# Mutating a nanobody against a Prevotella DeoR family transcriptional regulator

Target, a DeoR family transcriptional regulator from Prevotella: MGNFNERQAQIIKLFADEPTAMVTIKDLEVKFGVSPTTAKSDIIGLLGENIVSEISLNKVKRAYIKGDGLDELLSKA

Starting nanobody, numbered sequentially along the chain: EVQLVESGGGLVQPGGSLRLSCAASRFSISTYYLYWVRQAPGKGLEWVSEINAKGTSTKYPDSVKGRFTISRDNAKNTLYLQMNSLRPEDTAVYYCAAEDGAPFGGLGGGVVNYRGQGTLVTVSS

Here is the predicted structure of the unmutated complex.
């Protein structure tokens, strides 16, 4: 259950290093050179583990921030 | 290092007013969309306000429209939220956020979007 792909591991590291960072799906598309669908799938996996949390920036725009489960994940590493 | 720091929170009675500030350091806010979001105890994050880079467009959800006003001051590199007619349900930790409008976001290739650590607003008699 806690197995993450290489892109997800980099997202985890980003939030571990910069706890106040905020990223969008477009940021992940650009960073990893993947489709929006792939970037969303990576984020959905992290949301399901509470590693990241979703915020709404307006009625339609979403962004992602450090989730409460990240500190627990890091303490078990 | 780039920082956003919220301030101005505190305890206020219902019907009162507060002005929150969000000071940016080590980057200019002038090209960023700016936001306020909040998290009430035991609840998820709720969008509160948006202002575009030029300051010509502001947006609010119905829950705060008419009571809250977002503004920005480029000379002070600071975002504000004026909160009037405060209600107990406005009690939350308030965060500011900055999002660049550049197509080159990302973890290693562009400007990283940011949020602050939050300031607590308690509305209670």

All structures and binding outcomes here were computed predictions, not measurements.

## A to F at position 98

The binder's A98, in the CDR3 loop, only grazed target M22. With phenylalanine there, the binder was predicted to bind more loosely than the starting design, which remained the current lead. No reliable complex emerged; the ring may have been too bulky.

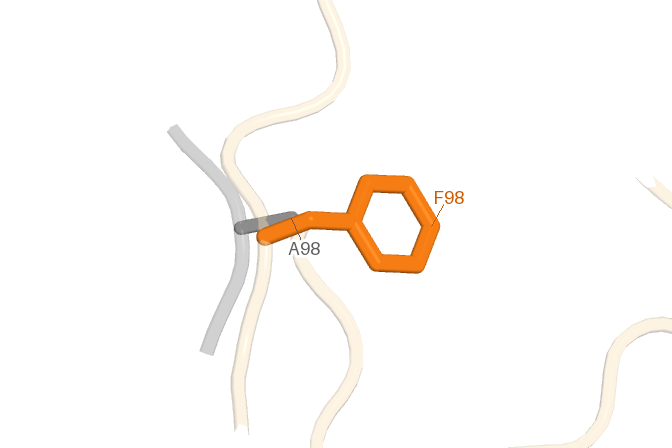
A to F at position 98, with the old side chain gray, the new one orange, and no target residue (otherwise blue) close enough to draw. These views use one predicted model apiece and draw its polar contacts as dashes; the text follows the consensus of the predictions, so the two can differ.

## A to P at position 98

The same alanine beside target M22 became proline. This variant underperformed the current lead in the prediction. Its placement was uncertain, perhaps because proline distorted the backbone at the base of CDR3.

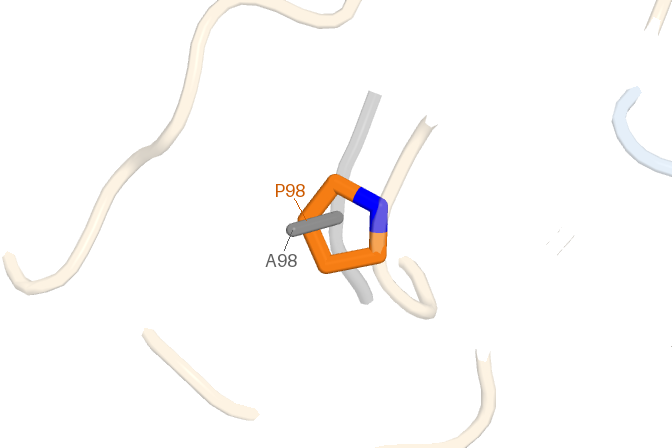
A to P at position 98, with no target residue close enough to draw.

## G to N at position 105, N to K at position 113

In CDR3, G105 brushed target D27 and V30, while N113 lay against target M22, paired with its backbone and hydrogen-bonded to target D27. Swapping in both mutations gave a weaker predicted binder. No dependable arrangement was found. Lysine may have been too long, though neither mutation was tested alone.

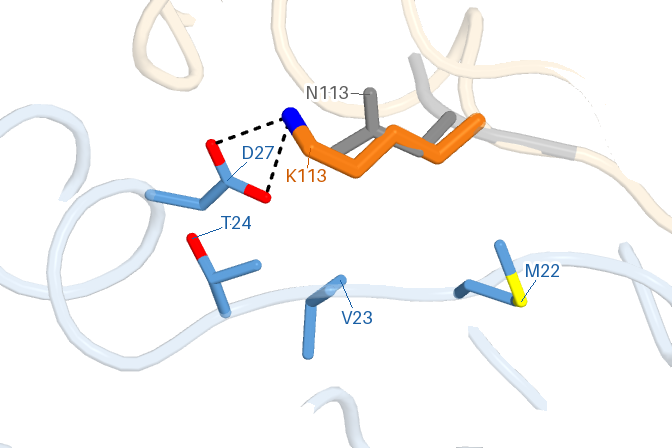
N to K at position 113, with target M22, V23, T24 and D27.

## F to D at position 104

F104, in CDR3, had no lasting contact with the target. With aspartate, the binder was predicted to bind much like the current lead, and the mutation was not kept. D104 skimmed target V30 and framework V37 met target I55, apparently adding little.

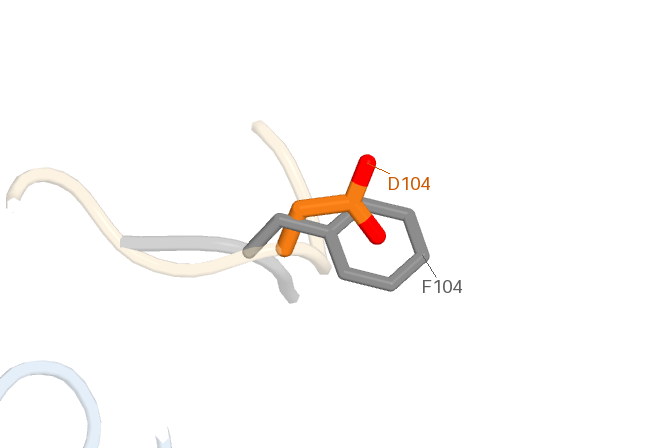
F to D at position 104, with no target residue close enough to draw.

## E to P at position 99, N to Q at position 113

E99, in CDR3, formed a salt bridge with target K61, and binder N113 engaged target M22 and D27. The pair was predicted to underperform the current lead. The complex was poorly defined. Proline may have strained the loop, or the longer glutamine may have fitted badly.

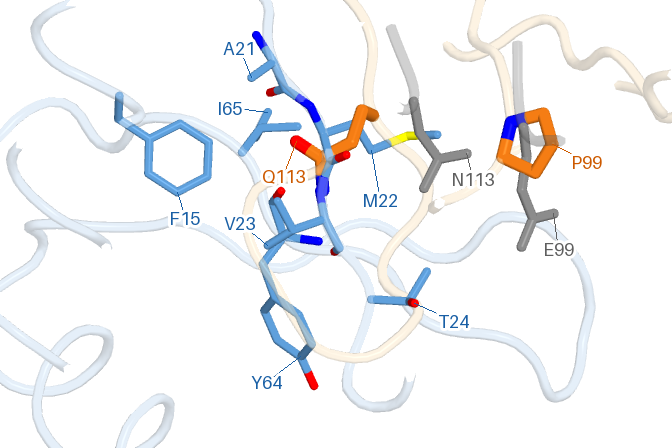
N to Q at position 113 and E to P at position 99, overlaid on the earlier pose, with target residues including M22, V23 and T24.

## A to Y at position 98, V to W at position 112

In CDR3, A98 lightly touched target M22, and V112 did the same with target E18 and A21. Introducing both aromatics weakened predicted binding. The binder could not be placed reliably, which suggested crowding by one or both rings.

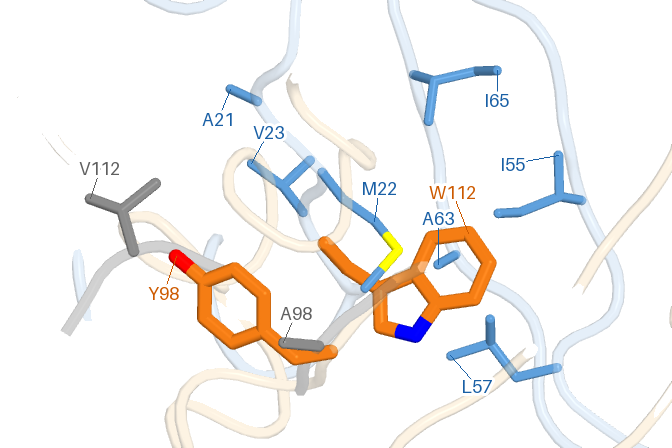
V to W at position 112 and A to Y at position 98, overlaid on the earlier pose, with target residues including A21, M22 and L57.

## A to P at position 102, G to R at position 105, V to F at position 112

Within CDR3, A102 had no regular partner, G105 grazed target D27 and V30, and V112 grazed target E18 and A21. This variant was predicted to bind more loosely. Without a trustworthy complex, contacts could not explain why.

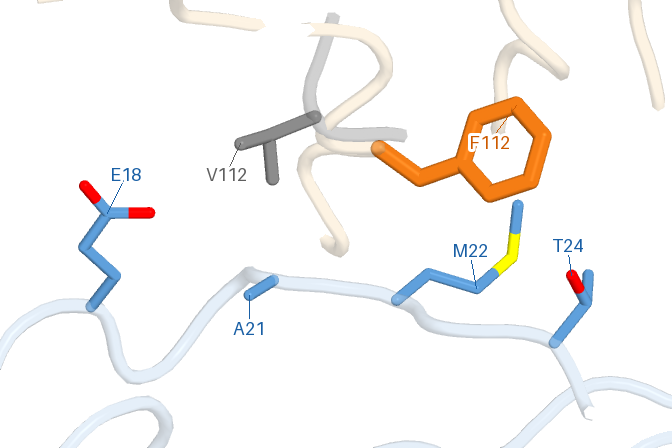
V to F at position 112, overlaid on the earlier pose, with target E18, A21, M22 and T24.

## Y to L at position 35

Y35, in CDR1, rested against target L57. The leucine variant fell short of the current lead in the prediction. Its orientation was unresolved; leucine possibly could not replace the ring's broad packing surface.

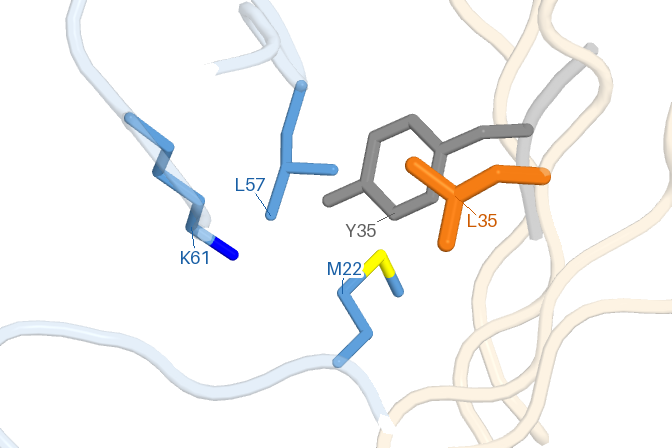
Y to L at position 35, with target M22, L57 and K61.

## F to G at position 104

Binder F104, without a steady target partner, lost its side chain. Predicted binding ended up about the same, and the current lead stayed. G104 made no lasting contact, though binder V37 again met target I55. The ring seemed dispensable in this version of the loop.

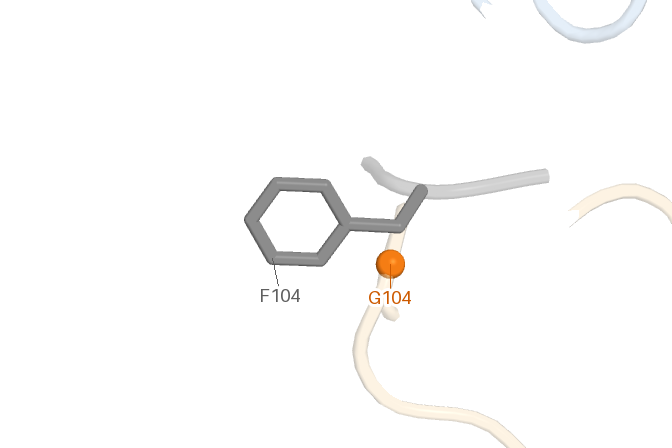
F to G at position 104, with no target residue close enough to draw.

## A to F at position 97, N to L at position 113

CDR3 residues A97 and N113 both pressed against target M22, and N113 also bonded to target D27. With both mutations, modelled binding was looser. No convincing complex formed, perhaps because the space around target M22 could not take the added bulk.

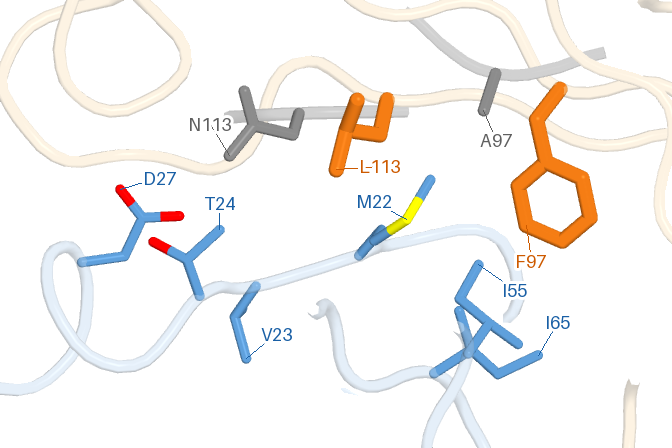
N to L at position 113 and A to F at position 97, with target residues including M22, D27 and I65.

## P to N at position 103, L to Q at position 107, N to V at position 113

In CDR3, P103 brushed target K26, L107 leaned on target L14 and K31, and N113 held target M22 and D27. The set was predicted to underperform the current lead. Its geometry was uncertain. Lost loop stiffness, lost hydrophobic packing and valine's branching were all possible causes.

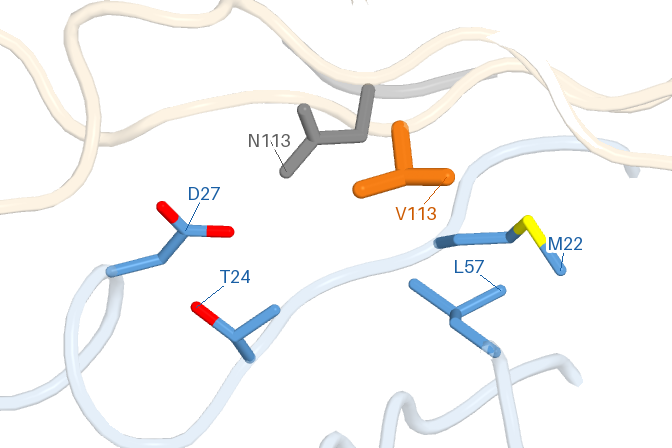
N to V at position 113, with target M22, T24, D27 and L57.

## E to N at position 50, N to L at position 113

E50, in CDR2, hydrogen-bonded to target N58, while binder N113 contacted target M22 and D27. These swaps left a weaker predicted binder. It found no settled position, and disturbed hydrogen bonding at either site could have contributed.

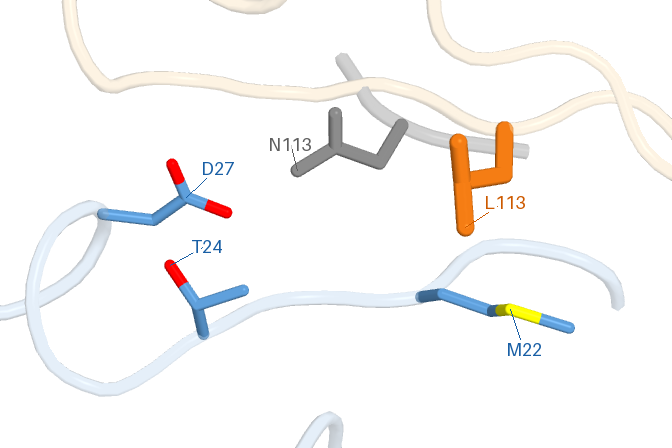
N to L at position 113, with target M22, T24 and D27.

## V to S at position 112, N to G at position 113, Y to L at position 114

In CDR3, V112 grazed target E18 and A21, N113 engaged target M22 and D27, and Y114 grazed target T20 and M22. This variant was predicted to bind far more tightly and became the current lead.

S112 now hydrogen-bonded to target D27 through both backbone and side chain. G113 kept the backbone pairing with target M22, and L114 made the same light contacts as before. Binder V37, E99 and F104 gained packing against target I55, M22 and V30 respectively, while binder L107 left target K31. Glycine plausibly let the loop settle as serine took over the polar role, but no mutation was isolated.

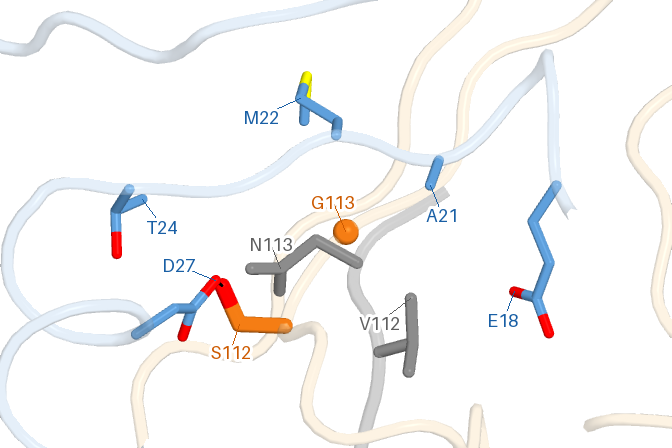
N to G at position 113 and V to S at position 112, with target E18, A21, M22, T24 and D27.

## Y to L at position 35

In the new lead, Y35 still lay against target L57. The leucine variant was predicted to underperform it by a wide margin. Again no reliable complex emerged, suggesting that the ring mattered with either CDR3 sequence.

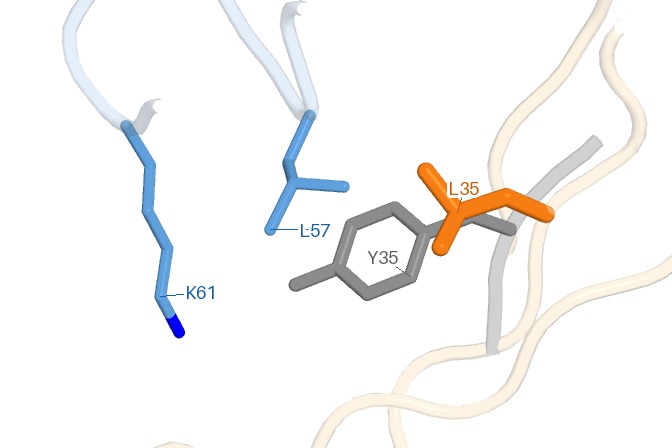
Y to L at position 35, with target L57 and K61.

## S to D at position 28, E to L at position 99

S28, in CDR1, had no steady contact; binder E99 touched target M22 and L57 and formed a salt bridge with target K61. Swapping in the pair gave a stronger predicted binder, which became the current lead.

L99 packed against target T24 and K61, and binder D100 took over the salt bridge. Binder D28 stayed unengaged, and framework W47 lost target S56. Leucine likely suited the nonpolar stem of the lysine while its neighbor met the charge, although an effect of D28 could not be excluded.

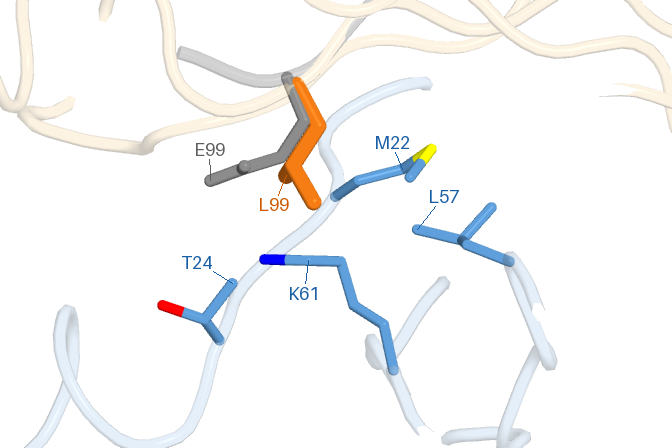
E to L at position 99, with target M22, T24, L57 and K61.

## G to F at position 108

G108, in CDR3, made no consistent contact. With phenylalanine, the binder was predicted to bind more tightly and became the current lead. The ring lay against target E18 and A21, probably burying surface that glycine could not reach.

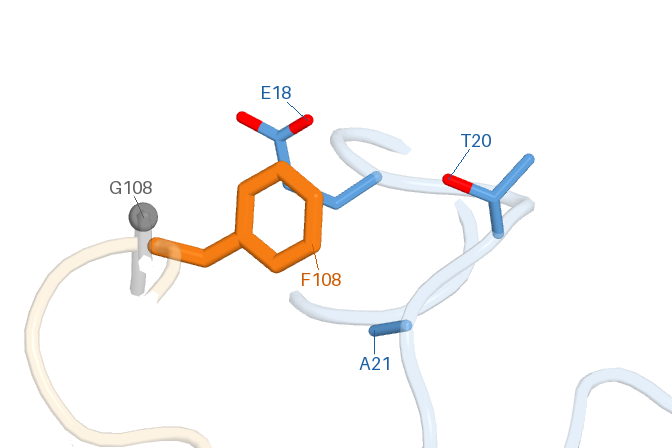
G to F at position 108, with target E18, T20 and A21.

## G to Y at position 110

G110, in CDR3, just reached target D27. The tyrosine variant fell far below the current lead in the prediction. Y110 packed against target L14 and K31, but binder F104 lost its contacts with target K26, D27 and V30. The new ring apparently rearranged the loop, costing more than it added.

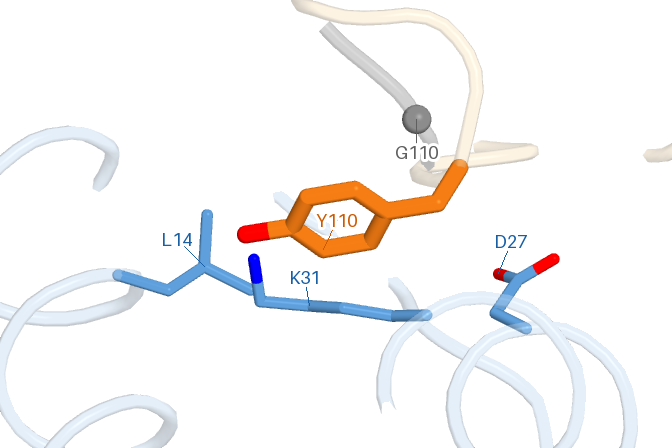
G to Y at position 110, with target L14, D27 and K31.

## F to M at position 108, G to K at position 110, L to I at position 114

Binder F108 covered target E18 and A21, binder G110 brushed target D27, and binder L114 skimmed target T20, A21 and M22. These swaps produced a far weaker predicted binder, which was not kept.

K110 formed a salt bridge with target E18, I114 packed against target T20, and some packing appeared elsewhere. However, M108 had no steady contact, and binder L99, D100 and F104 lost target T24, K61 and K26 respectively. Those losses presumably outweighed the gains.

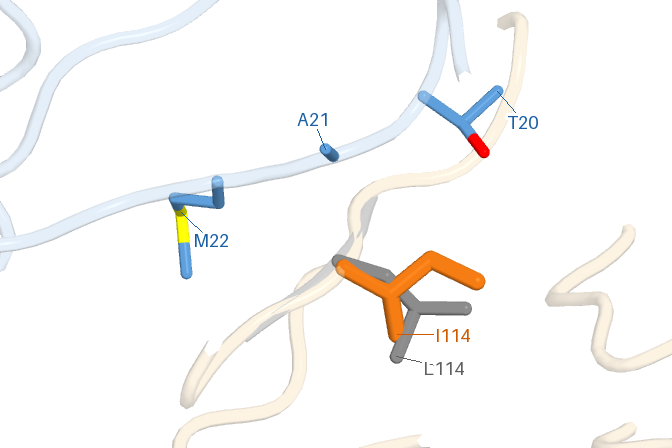
L to I at position 114, with target T20, A21 and M22.

## The final design and what the predictions favored

The best design carried D28, L99, F108, S112, G113 and L114. Its modelled interface was well defined, and it was predicted to bind far better than the start.

Final sequence: EVQLVESGGGLVQPGGSLRLSCAASRFDISTYYLYWVRQAPGKGLEWVSEINAKGTSTKYPDSVKGRFTISRDNAKNTLYLQMNSLRPEDTAVYYCAALDGAPFGGLFGGVSGLRGQGTLVTVSS

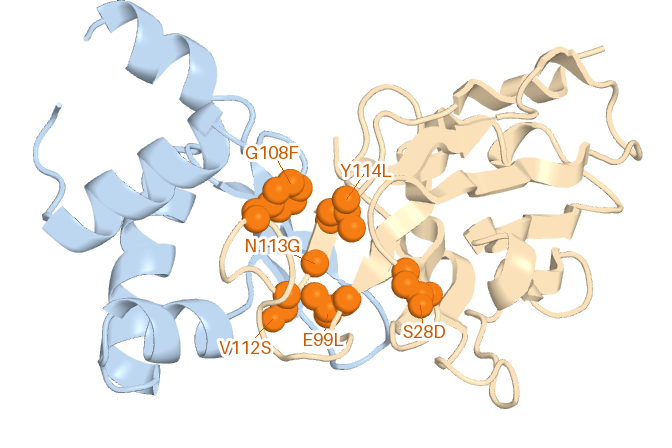
The final complex, with the target pale blue, the binder pale orange and the mutated side chains as orange spheres.

The predictions favored a binder that paired its backbone with target M22 and T20 through G113 and R115, and offered target D27 a small hydrogen-bonding residue, S112. Hydrophobic binder residues Y35, V37, L45 and W47 covered target I55 and L57, while binder E50 bonded to target N58. Target K61 was best met by a nonpolar L99 beside an acidic D100. In CDR3, F108 covered target E18 and A21, F104 covered target K26, D27 and V30, and V111 covered target L14 and V23.

The predictions disfavored leucine at binder position 35, aromatics or proline at 98, and large residues at 110. They also leaned toward alanine at 97 and glycine at 113, though those positions changed only alongside others. New contacts were not favored when they came at the cost of the loop's established packing.